# Antibody substitutions at the surface of a bacterial plasmid stabilization protein

The target was a bacterial plasmid stabilization protein, or possibly one domain of it: MRMIELLDAAEEDLARGAAFYASQSPGLGEYFLDALFSDIDSLLLYAGVHEEHHGFHRLLSRRFPFAIYYRADDEIIRVYAILDCRQAPGPLATRLSIPDE

The starting binder was an antibody Fv: VH: EVQLVESGGGLVQPGGSLRLSCAASGFTFKYSYMNWVRQAPGKGLEWVGEIESKLFDYTTHYAESVKGRFTISRDDSKNSLYLQMNSLKTEDTAVYYCARGRGKTHGTIGFINQEYPWGQGTTVTVSS VL: DIVMTQTPLSLSVTPGQPASISCKSSQSLLDPYGRTYLNWVLQKPGQSPQRLIYEASKRESGVPDRFSGSGSGTDFTLKISRVEAEDVGVYYCMQYLSPTTFGQGTKLEIK

Folding the sequences together gives this model.
């Protein structure tokens, strides 16, 4: 069974999203995290089937306007970024143009 | 398989201190809220406190009966949860369980929603 | 804090007969996004607690289908369609919408 690893930058993306939604409504930060973890867990079944963008697979969250960027091999699925779909392309390209990891 | 193993219980006099540990495995500890729950002899379950995950800045909450005397901490690199108990009273005598806390119904990294694990407990006895 | 009230506190059941346990919360356990933050937990004699039902009605894997949970908002019920000897123990409802609180427990015995 493959493992899922969130890189530090992706964890920070989740924390930022959770904090934003928590400030909007009680419980919304936890609901956001539940939705995003559910999307991430789906990669145990579907990693590799999603469309590629800049060399990363992109999974669109079902319940929030966020995209999950990941790579997968036979042993591990690494999540590199979890970004608001409404952001300008510049921050996305910067985040994903560092392929060392 | 998900496992939680408590340790550090023992006999201590009133006013004393004790530190409990909980070793976790089989789930992504760093994204889980964690709880301490206790059960006095012959009594029901009583929530002691919680510590949130890194994603919520490790914020802690305590039951009023232990606030100011107990401190919950965690070390995500060691998959470990801790309970520092100071100024112990006889009414703190109980079996102490660590438990995975509130939050998601799905696990990350192959967790299935089959189990909400509790440890086997560690016994704390406060008496002279 | 959210107060959880269980009834009855003790239940004696002939094997093969049904059992029903009620749990009421002092405020709604339904969040604005449709989730219900209610678990049912069983502690068998000499054992650690184990979860039976989560989200009010969803059965934990490995739990026999004679256990069912129902209810929403503030009123919840755990039903056992046919009680067996292995079902003996103390049943707790617990909420996890806010920091966790437990009902008083319902002791189920076989008679």
């Amino acid at each position: 069974m493959r493992m899922i690893e969130l890189l530090d930058a992706a964890e920070e993306d989740l924390a930022r999203g959770a904090a934003f939604y928590a400030s909007q409504s009680p419980g919304l930060g936890e609901y956001f995290l539940d939705a995003l973890f559910s999307d991430i867990d789906s990669l145990l079944l579907y990693a590799g089937v999603h469309e590629e963008h800049h060399g990363f697979h992109r999974l669109l969250s079902r319940r929030f306007p966020f995209a999950i960027y990941y790579r997968a091999d036979d042993e591990i699925i690494r999540v590199y970024a979890i970004l608001d779909c409404r952001q300008a392309p510049g921050p996305l390209a910067t985040r994903l143009s560092i392929p060392d990891e | 398989e998900v496992q939680l193993v408590e340790s550090g219980g023992g006999l201590v006099q009133p006013g004393g201190s004790l530190r409990l540990s909980c070793a976790a495995s089989g789930f992504t500890f760093k994204y889980s809220y964690m709880n301490w729950v206790r059960q006095a002899p012959g009594k029901g379950l009583e929530w002691v406190g919680e510590i949130e995950s890194k994603l919520f800045d490790y914020t802690t909450h305590y039951a009023e009966s232990v606030k100011g005397r107990f401190t919950i901490s965690r070390d995500d690199s060691k998959n470990s949860l801790y309970l520092q108990m100071n100024s112990l009273k006889t009414e703190d005598t109980a079996v102490y369980y660590c438990a995975r806390g509130r939050g998601k119904t799905h696990g990350t990294i192959g967790f299935i929603n089959q189990e909400y694990p509790w440890g086997q407990g560690t016994t704390v006895t406060v008496s002279s | 804090d959210i107060v959880m009230t269980q009834t009855p506190l003790s239940l004696s059941v002939t094997p093969g007969q049904p059992a029903s346990i009620s749990c009421k919360s002092s405020q709604s356990l339904l969040d604005p996004y449709g989730r219900t933050y209610l678990n049912w937990v069983l502690q068998k004699p000499g054992q650690s607690p184990q979860r039976l039902i989560y989200e009010a009605s969803k059965r934990e894997s490995g739990v026999p289908d004679r256990f069912s949970g129902s209810g929403s908002g503030t009123d919840f019920t755990l039903k056992i369609s046919r009680v067996e000897a292995e079902d003996v123990g103390v049943y707790y409802c617990m909420q996890y919408l806010s920091p966790t609180t437990f009902g008083q427990g319902t002791k189920l015995e076989i008679k």

The site was largely helical. It combined nonpolar target residues, including L14, A15, L33, F37 and L44, with the acids E11, E30, D34 and D41. A strand contributed I4 and L6, and a loop S25 to G27.

All structures and binding effects described here were computed, and none was measured. Antibody positions are numbered sequentially along each chain. Each round was compared with the parent sequence, the best design up to that point.

## Round 1: heavy Y31 to N

Changing Y to N at heavy position 31, in CDR-H1, was predicted to weaken binding. Neither version could be placed reliably on the target, so contacts offered no explanation.

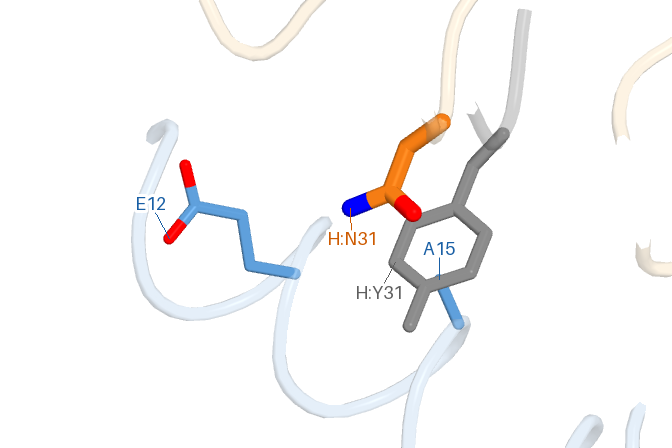
Heavy Y31 to N near target E12 and A15, with the old side chain gray, the new one orange and target residues blue. In every panel, a dashed line is a polar contact in that particular model; only those that persist from model to model count as bonds in the text.

## Round 2: heavy Y31 to F

With Y to F at heavy position 31, the antibody was predicted to bind worse. Only a hydroxyl was removed, but with the binding geometry still uncertain, its role was unclear.

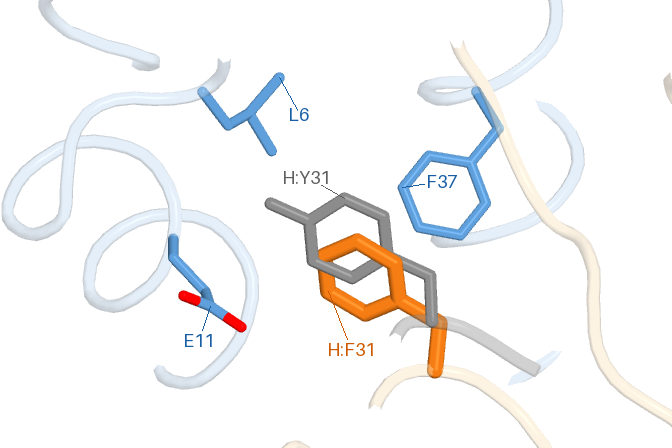
Heavy Y31 to F, with target L6, E11 and F37.

## Round 3: heavy Y33 to F

The substitution of Y to F at heavy position 33, also in CDR-H1, was predicted to be damaging. Again there was no dependable complex to interpret.

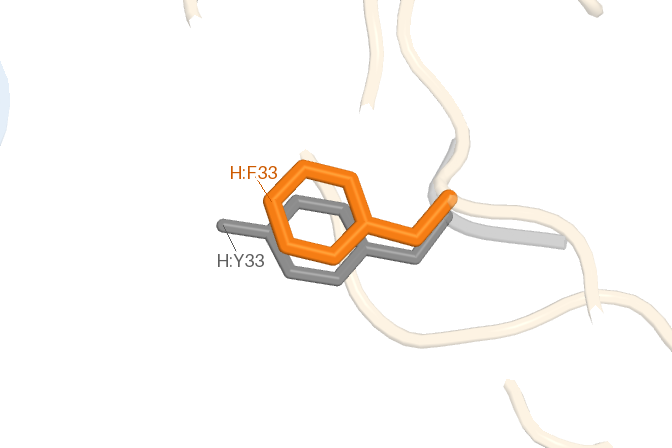
Heavy Y33 to F, with no target residue near enough to draw.

## Round 4: heavy Y33 to N

Y to N at heavy position 33 was predicted to strengthen binding greatly, and this variant became the parent sequence. The antibody now had a well-defined placement, although the asparagine made no consistent target contact. The benefit was probably indirect: an aromatic ring here may have obstructed the approach or the neighboring loops.

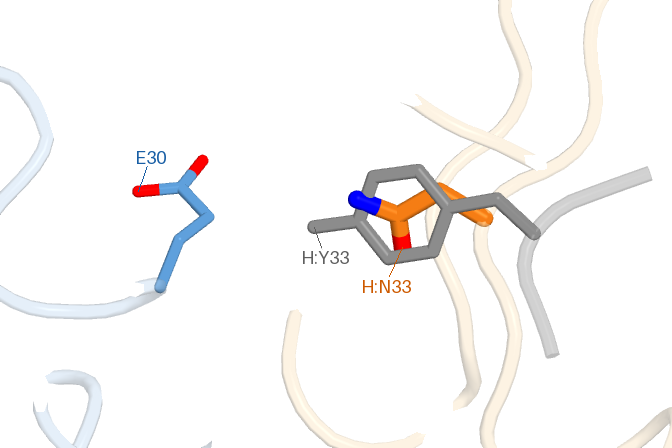
Heavy Y33 to N, with target E30.

## Round 5: heavy G107 to P

The variant with G to P at heavy position 107, in CDR-H3, was expected to be a far weaker binder. Glycine had only grazed target F37, yet with proline the placement became uncertain. The loop may have needed glycine's flexibility or small size.

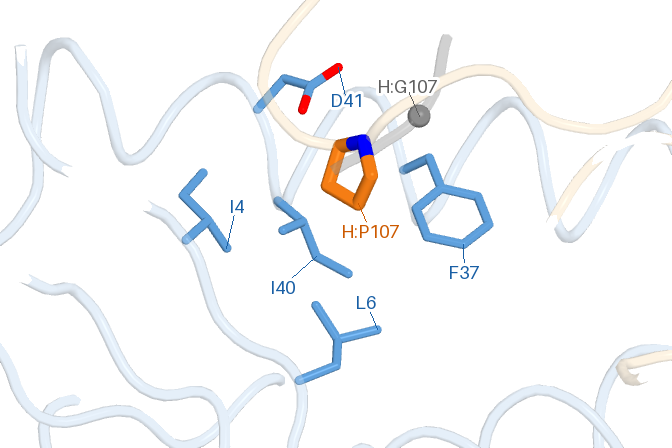
Heavy G107 to P, with target I4, L6, F37, I40 and D41.

## Round 6: heavy F56 to V and G110 to R

Together, F to V at heavy position 56 and G to R at heavy position 110 were predicted to be severely damaging. The CDR-H2 phenylalanine had rested against target A18, G29, E30 and L33, while the CDR-H3 glycine brushed D41. The variant had no reliable placement. Lost ring packing, added arginine bulk or both could have been responsible.

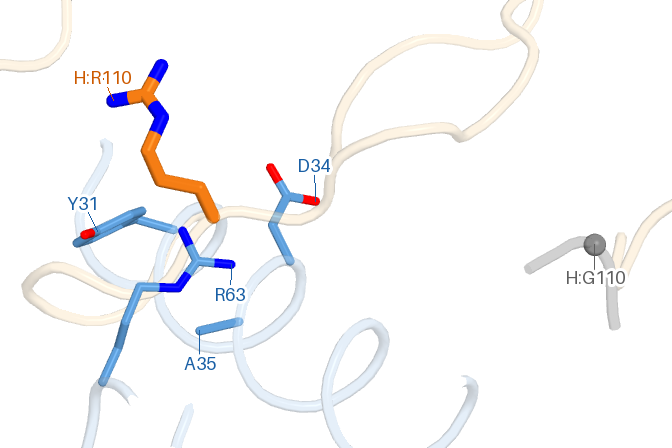
Heavy G110 to R, overlaid on the parent's pose, with target Y31, D34, A35 and R63.

## Round 7: heavy Y31 to T

Y to T at heavy position 31 was predicted to weaken binding. Tyrosine had lain against target L6, E11 and F37 and hydrogen-bonded to E11. In a different binding orientation, threonine hydrogen-bonded to target D8 and contacted E11 and E12. Its hydroxyl apparently could not make up for the ring's nonpolar contacts.

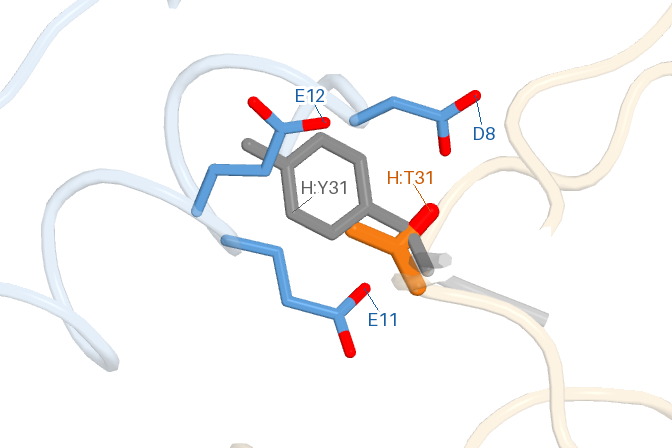
Heavy Y31 to T, with target D8, E11 and E12.

## Round 8: heavy K104 to W and T105 to D

Pairing K to W at heavy position 104 with T to D at heavy position 105 was predicted to be advantageous, and both were carried forward. Lysine had skimmed target D34 and F37, whereas tryptophan packed against E30, L33 and F37 and hydrogen-bonded to D34. An indole, with its broad face and NH donor, suits such a mixed surface. Heavy position 105 traded a slight contact with target D34 for slight ones with F37 and D41.

The antibody also shifted: heavy H106 gained target L6, heavy Y31 lost it, and heavy F111 lost a backbone hydrogen bond to target D41. Neither substitution could be credited separately.

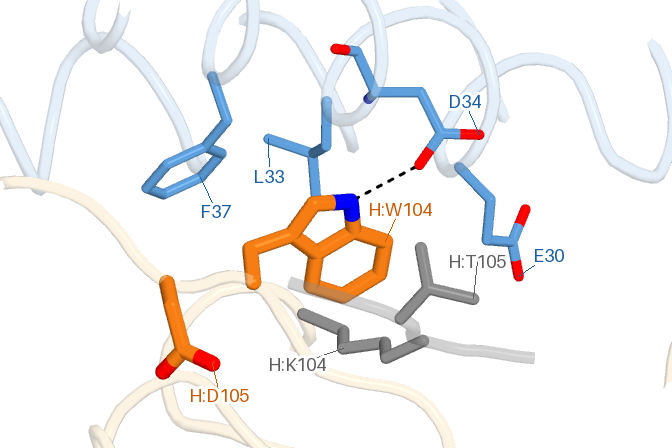
Heavy K104 to W and T105 to D, with target E30, L33, D34 and F37.

## Round 9: heavy L55 to Y

With L to Y at heavy position 55, in CDR-H2, the antibody was predicted to bind much worse. Leucine had covered target L33 and F37, but tyrosine packed only against A15. Its polar hydroxyl may have been hard to bury in that nonpolar patch.

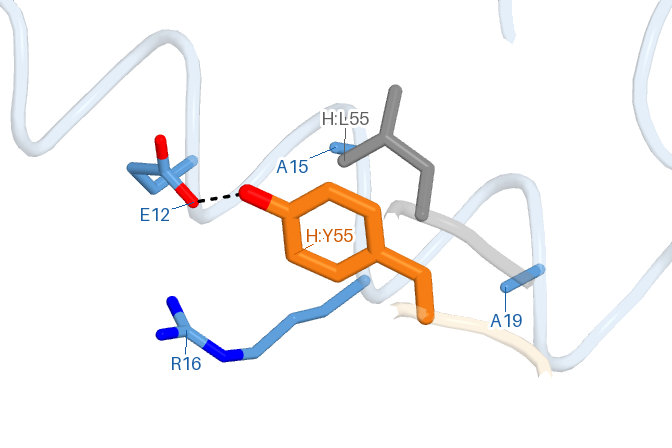
Heavy L55 to Y, with target E12, A15, R16 and A19.

## Round 10: light P32 to M

P to M at light position 32, in CDR-L1, was predicted to be tolerated without clear gain, so proline stayed. A glancing contact with target P26 gave way to one with S25, consistent with a peripheral position.

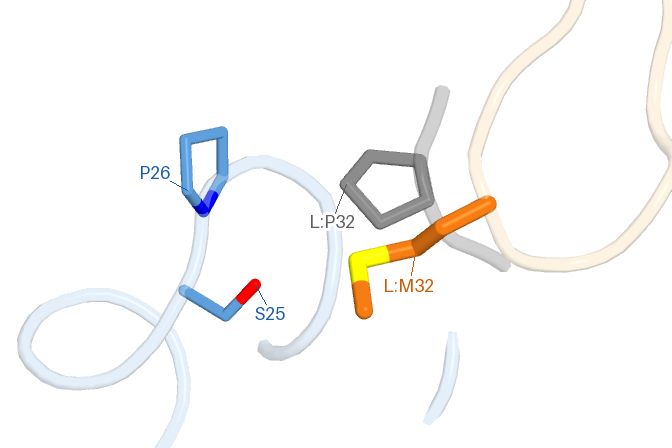
Light P32 to M, with target S25 and P26.

## Round 11: heavy R102 to K

Changing R to K at heavy position 102 left predicted binding about the same, and arginine was retained. Both cations formed a salt bridge with target D34, suggesting that charge mattered more than shape. A new hydrogen bond between light Y37 and target E30 brought no evident benefit.

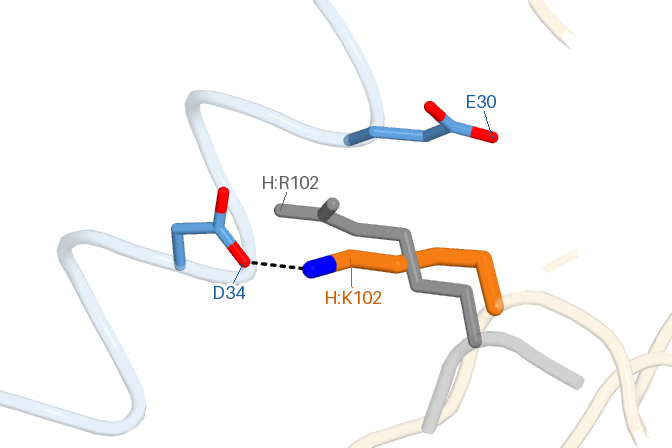
Heavy R102 to K, with target E30 and D34.

## Round 12: heavy L55 to F

The variant with L to F at heavy position 55 was expected to be a stronger binder and became the parent sequence. Phenylalanine kept leucine's contacts with target L33 and F37 and added L14 and A15. The patch evidently had room for a ring, which pointed to the hydroxyl as tyrosine's liability.

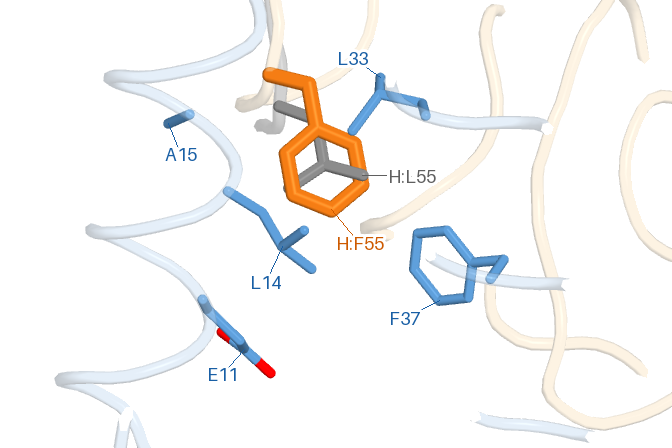
Heavy L55 to F, with target E11, L14, A15, L33 and F37.

## Round 13: heavy W104 to K and light Y33 to V

W to K at heavy position 104, combined with Y to V at light position 33, was predicted to weaken binding sharply. Lysine kept target F37 but lost E30, L33 and the hydrogen bond to D34. Valine kept target Y31 but lost G27 and L28. Heavy F55 gained a contact with target E11, which apparently did not offset losing two aromatic side chains, whose individual costs remained unresolved.

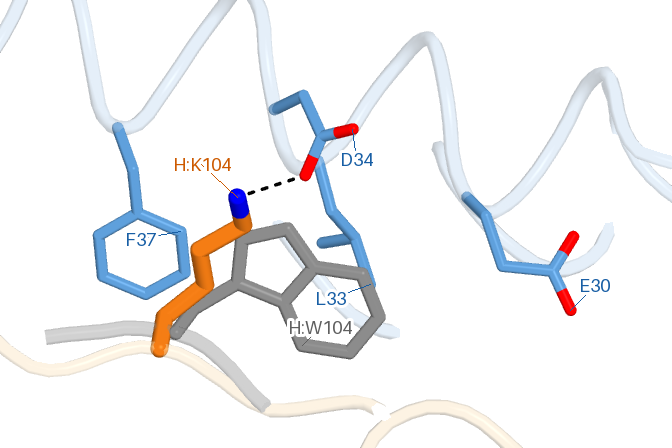
Heavy W104 to K, with target E30, L33, D34 and F37.

## Round 14: heavy H106 to P

H to P at heavy position 106 was predicted to strengthen binding and was kept. Histidine had contacted target I4 and L6 and hydrogen-bonded to the I4 backbone. Proline gave up that bond but packed against both residues and F37. Its compact nonpolar ring probably suited this patch and may have steadied the loop.

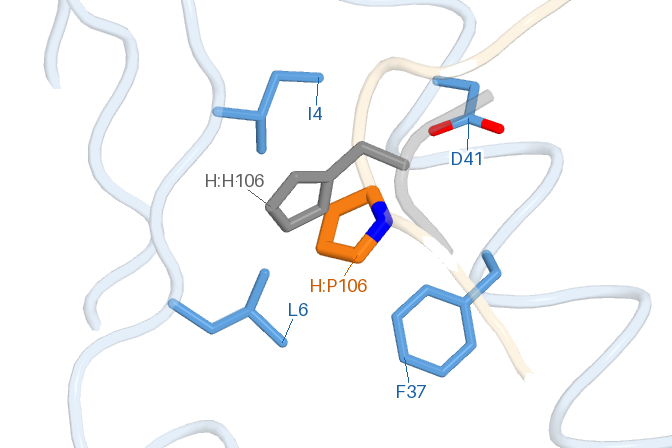
Heavy H106 to P, with target I4, L6, F37 and D41.

## Round 15: heavy G107 to W

Substituting G to W at heavy position 107 was predicted to be highly damaging. Glycine's backbone hydrogen bond to target D41 gave way to faint contacts with I4 and L44. Heavy P106 lost target L6, heavy I109 lost target L44, and light Y33 lost its hydrogen bond to target S25. As with proline, the loop seemed unable to accommodate the larger residue.

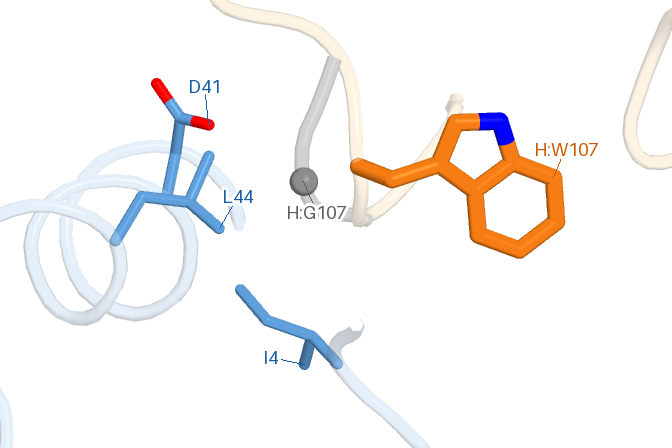
Heavy G107 to W, with target I4, D41 and L44.

## Round 16: heavy Y31 to S and D105 to S

With Y to S at heavy position 31 and D to S at heavy position 105, the antibody was predicted to bind far worse. The first serine made no lasting contact, where tyrosine had hydrogen-bonded to target E11 and packed against E11 and F37. The second, like aspartate, merely brushed target D41.

As the antibody shifted, heavy W104 exchanged target L33 for L6 and I40, its hydrogen bond moved from D34 to D41, and heavy P106 lost target L6. Earlier rounds made the missing tyrosine a plausible cause, but neither serine was tested alone.

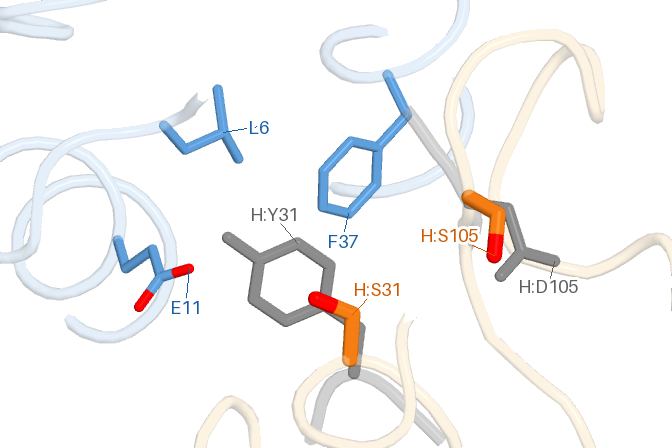
Heavy Y31 to S and D105 to S, with target L6, E11 and F37.

## The resulting design and the target's preferences

The best design, from round 14, was predicted to bind far better than the start. It carried the new heavy residues N33, F55, W104, D105 and P106: VH: EVQLVESGGGLVQPGGSLRLSCAASGFTFKYSNMNWVRQAPGKGLEWVGEIESKFFDYTTHYAESVKGRFTISRDDSKNSLYLQMNSLKTEDTAVYYCARGRGWDPGTIGFINQEYPWGQGTTVTVSS VL: DIVMTQTPLSLSVTPGQPASISCKSSQSLLDPYGRTYLNWVLQKPGQSPQRLIYEASKRESGVPDRFSGSGSGTDFTLKISRVEAEDVGVYYCMQYLSPTTFGQGTKLEIK

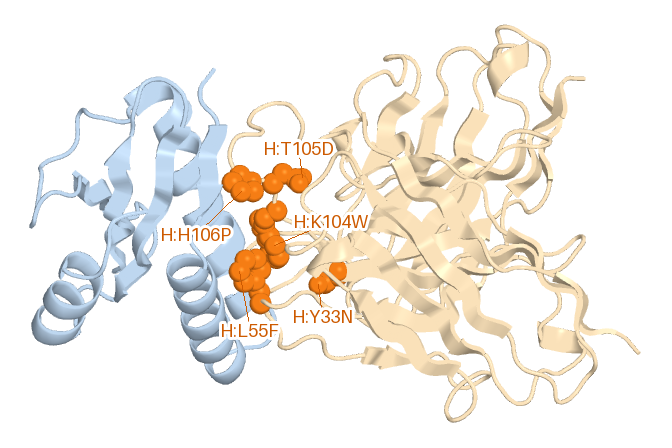
The whole final complex, with the target pale blue, the binder pale orange and side chains that differ from the start as orange spheres.

The predictions favored rings over the nonpolar surface around target L33 and F37: phenylalanine at heavy 55 and 56, tryptophan at heavy 104, and proline at heavy 106, reaching target I4 and L6. Heavy I109 covered target L44, and light Y33 lay against target G27, L28 and Y31. Evidence for heavy F56, heavy W104 and light Y33 came only from contacts and paired substitutions.

They also favored cations and hydrogen-bond donors opposite the target's acids. Heavy K30, Y31 and K54 met E11, while heavy R102, heavy W104 and light R35 met D34, with lysine serving about equally at heavy 102. The backbone of heavy G107 met D41.

The changes to avoid, by these predictions, were an aromatic ring in place of asparagine at heavy 33, tyrosine at heavy 55, loss of tyrosine at heavy 31, and a rigid or bulky replacement for glycine at heavy 107.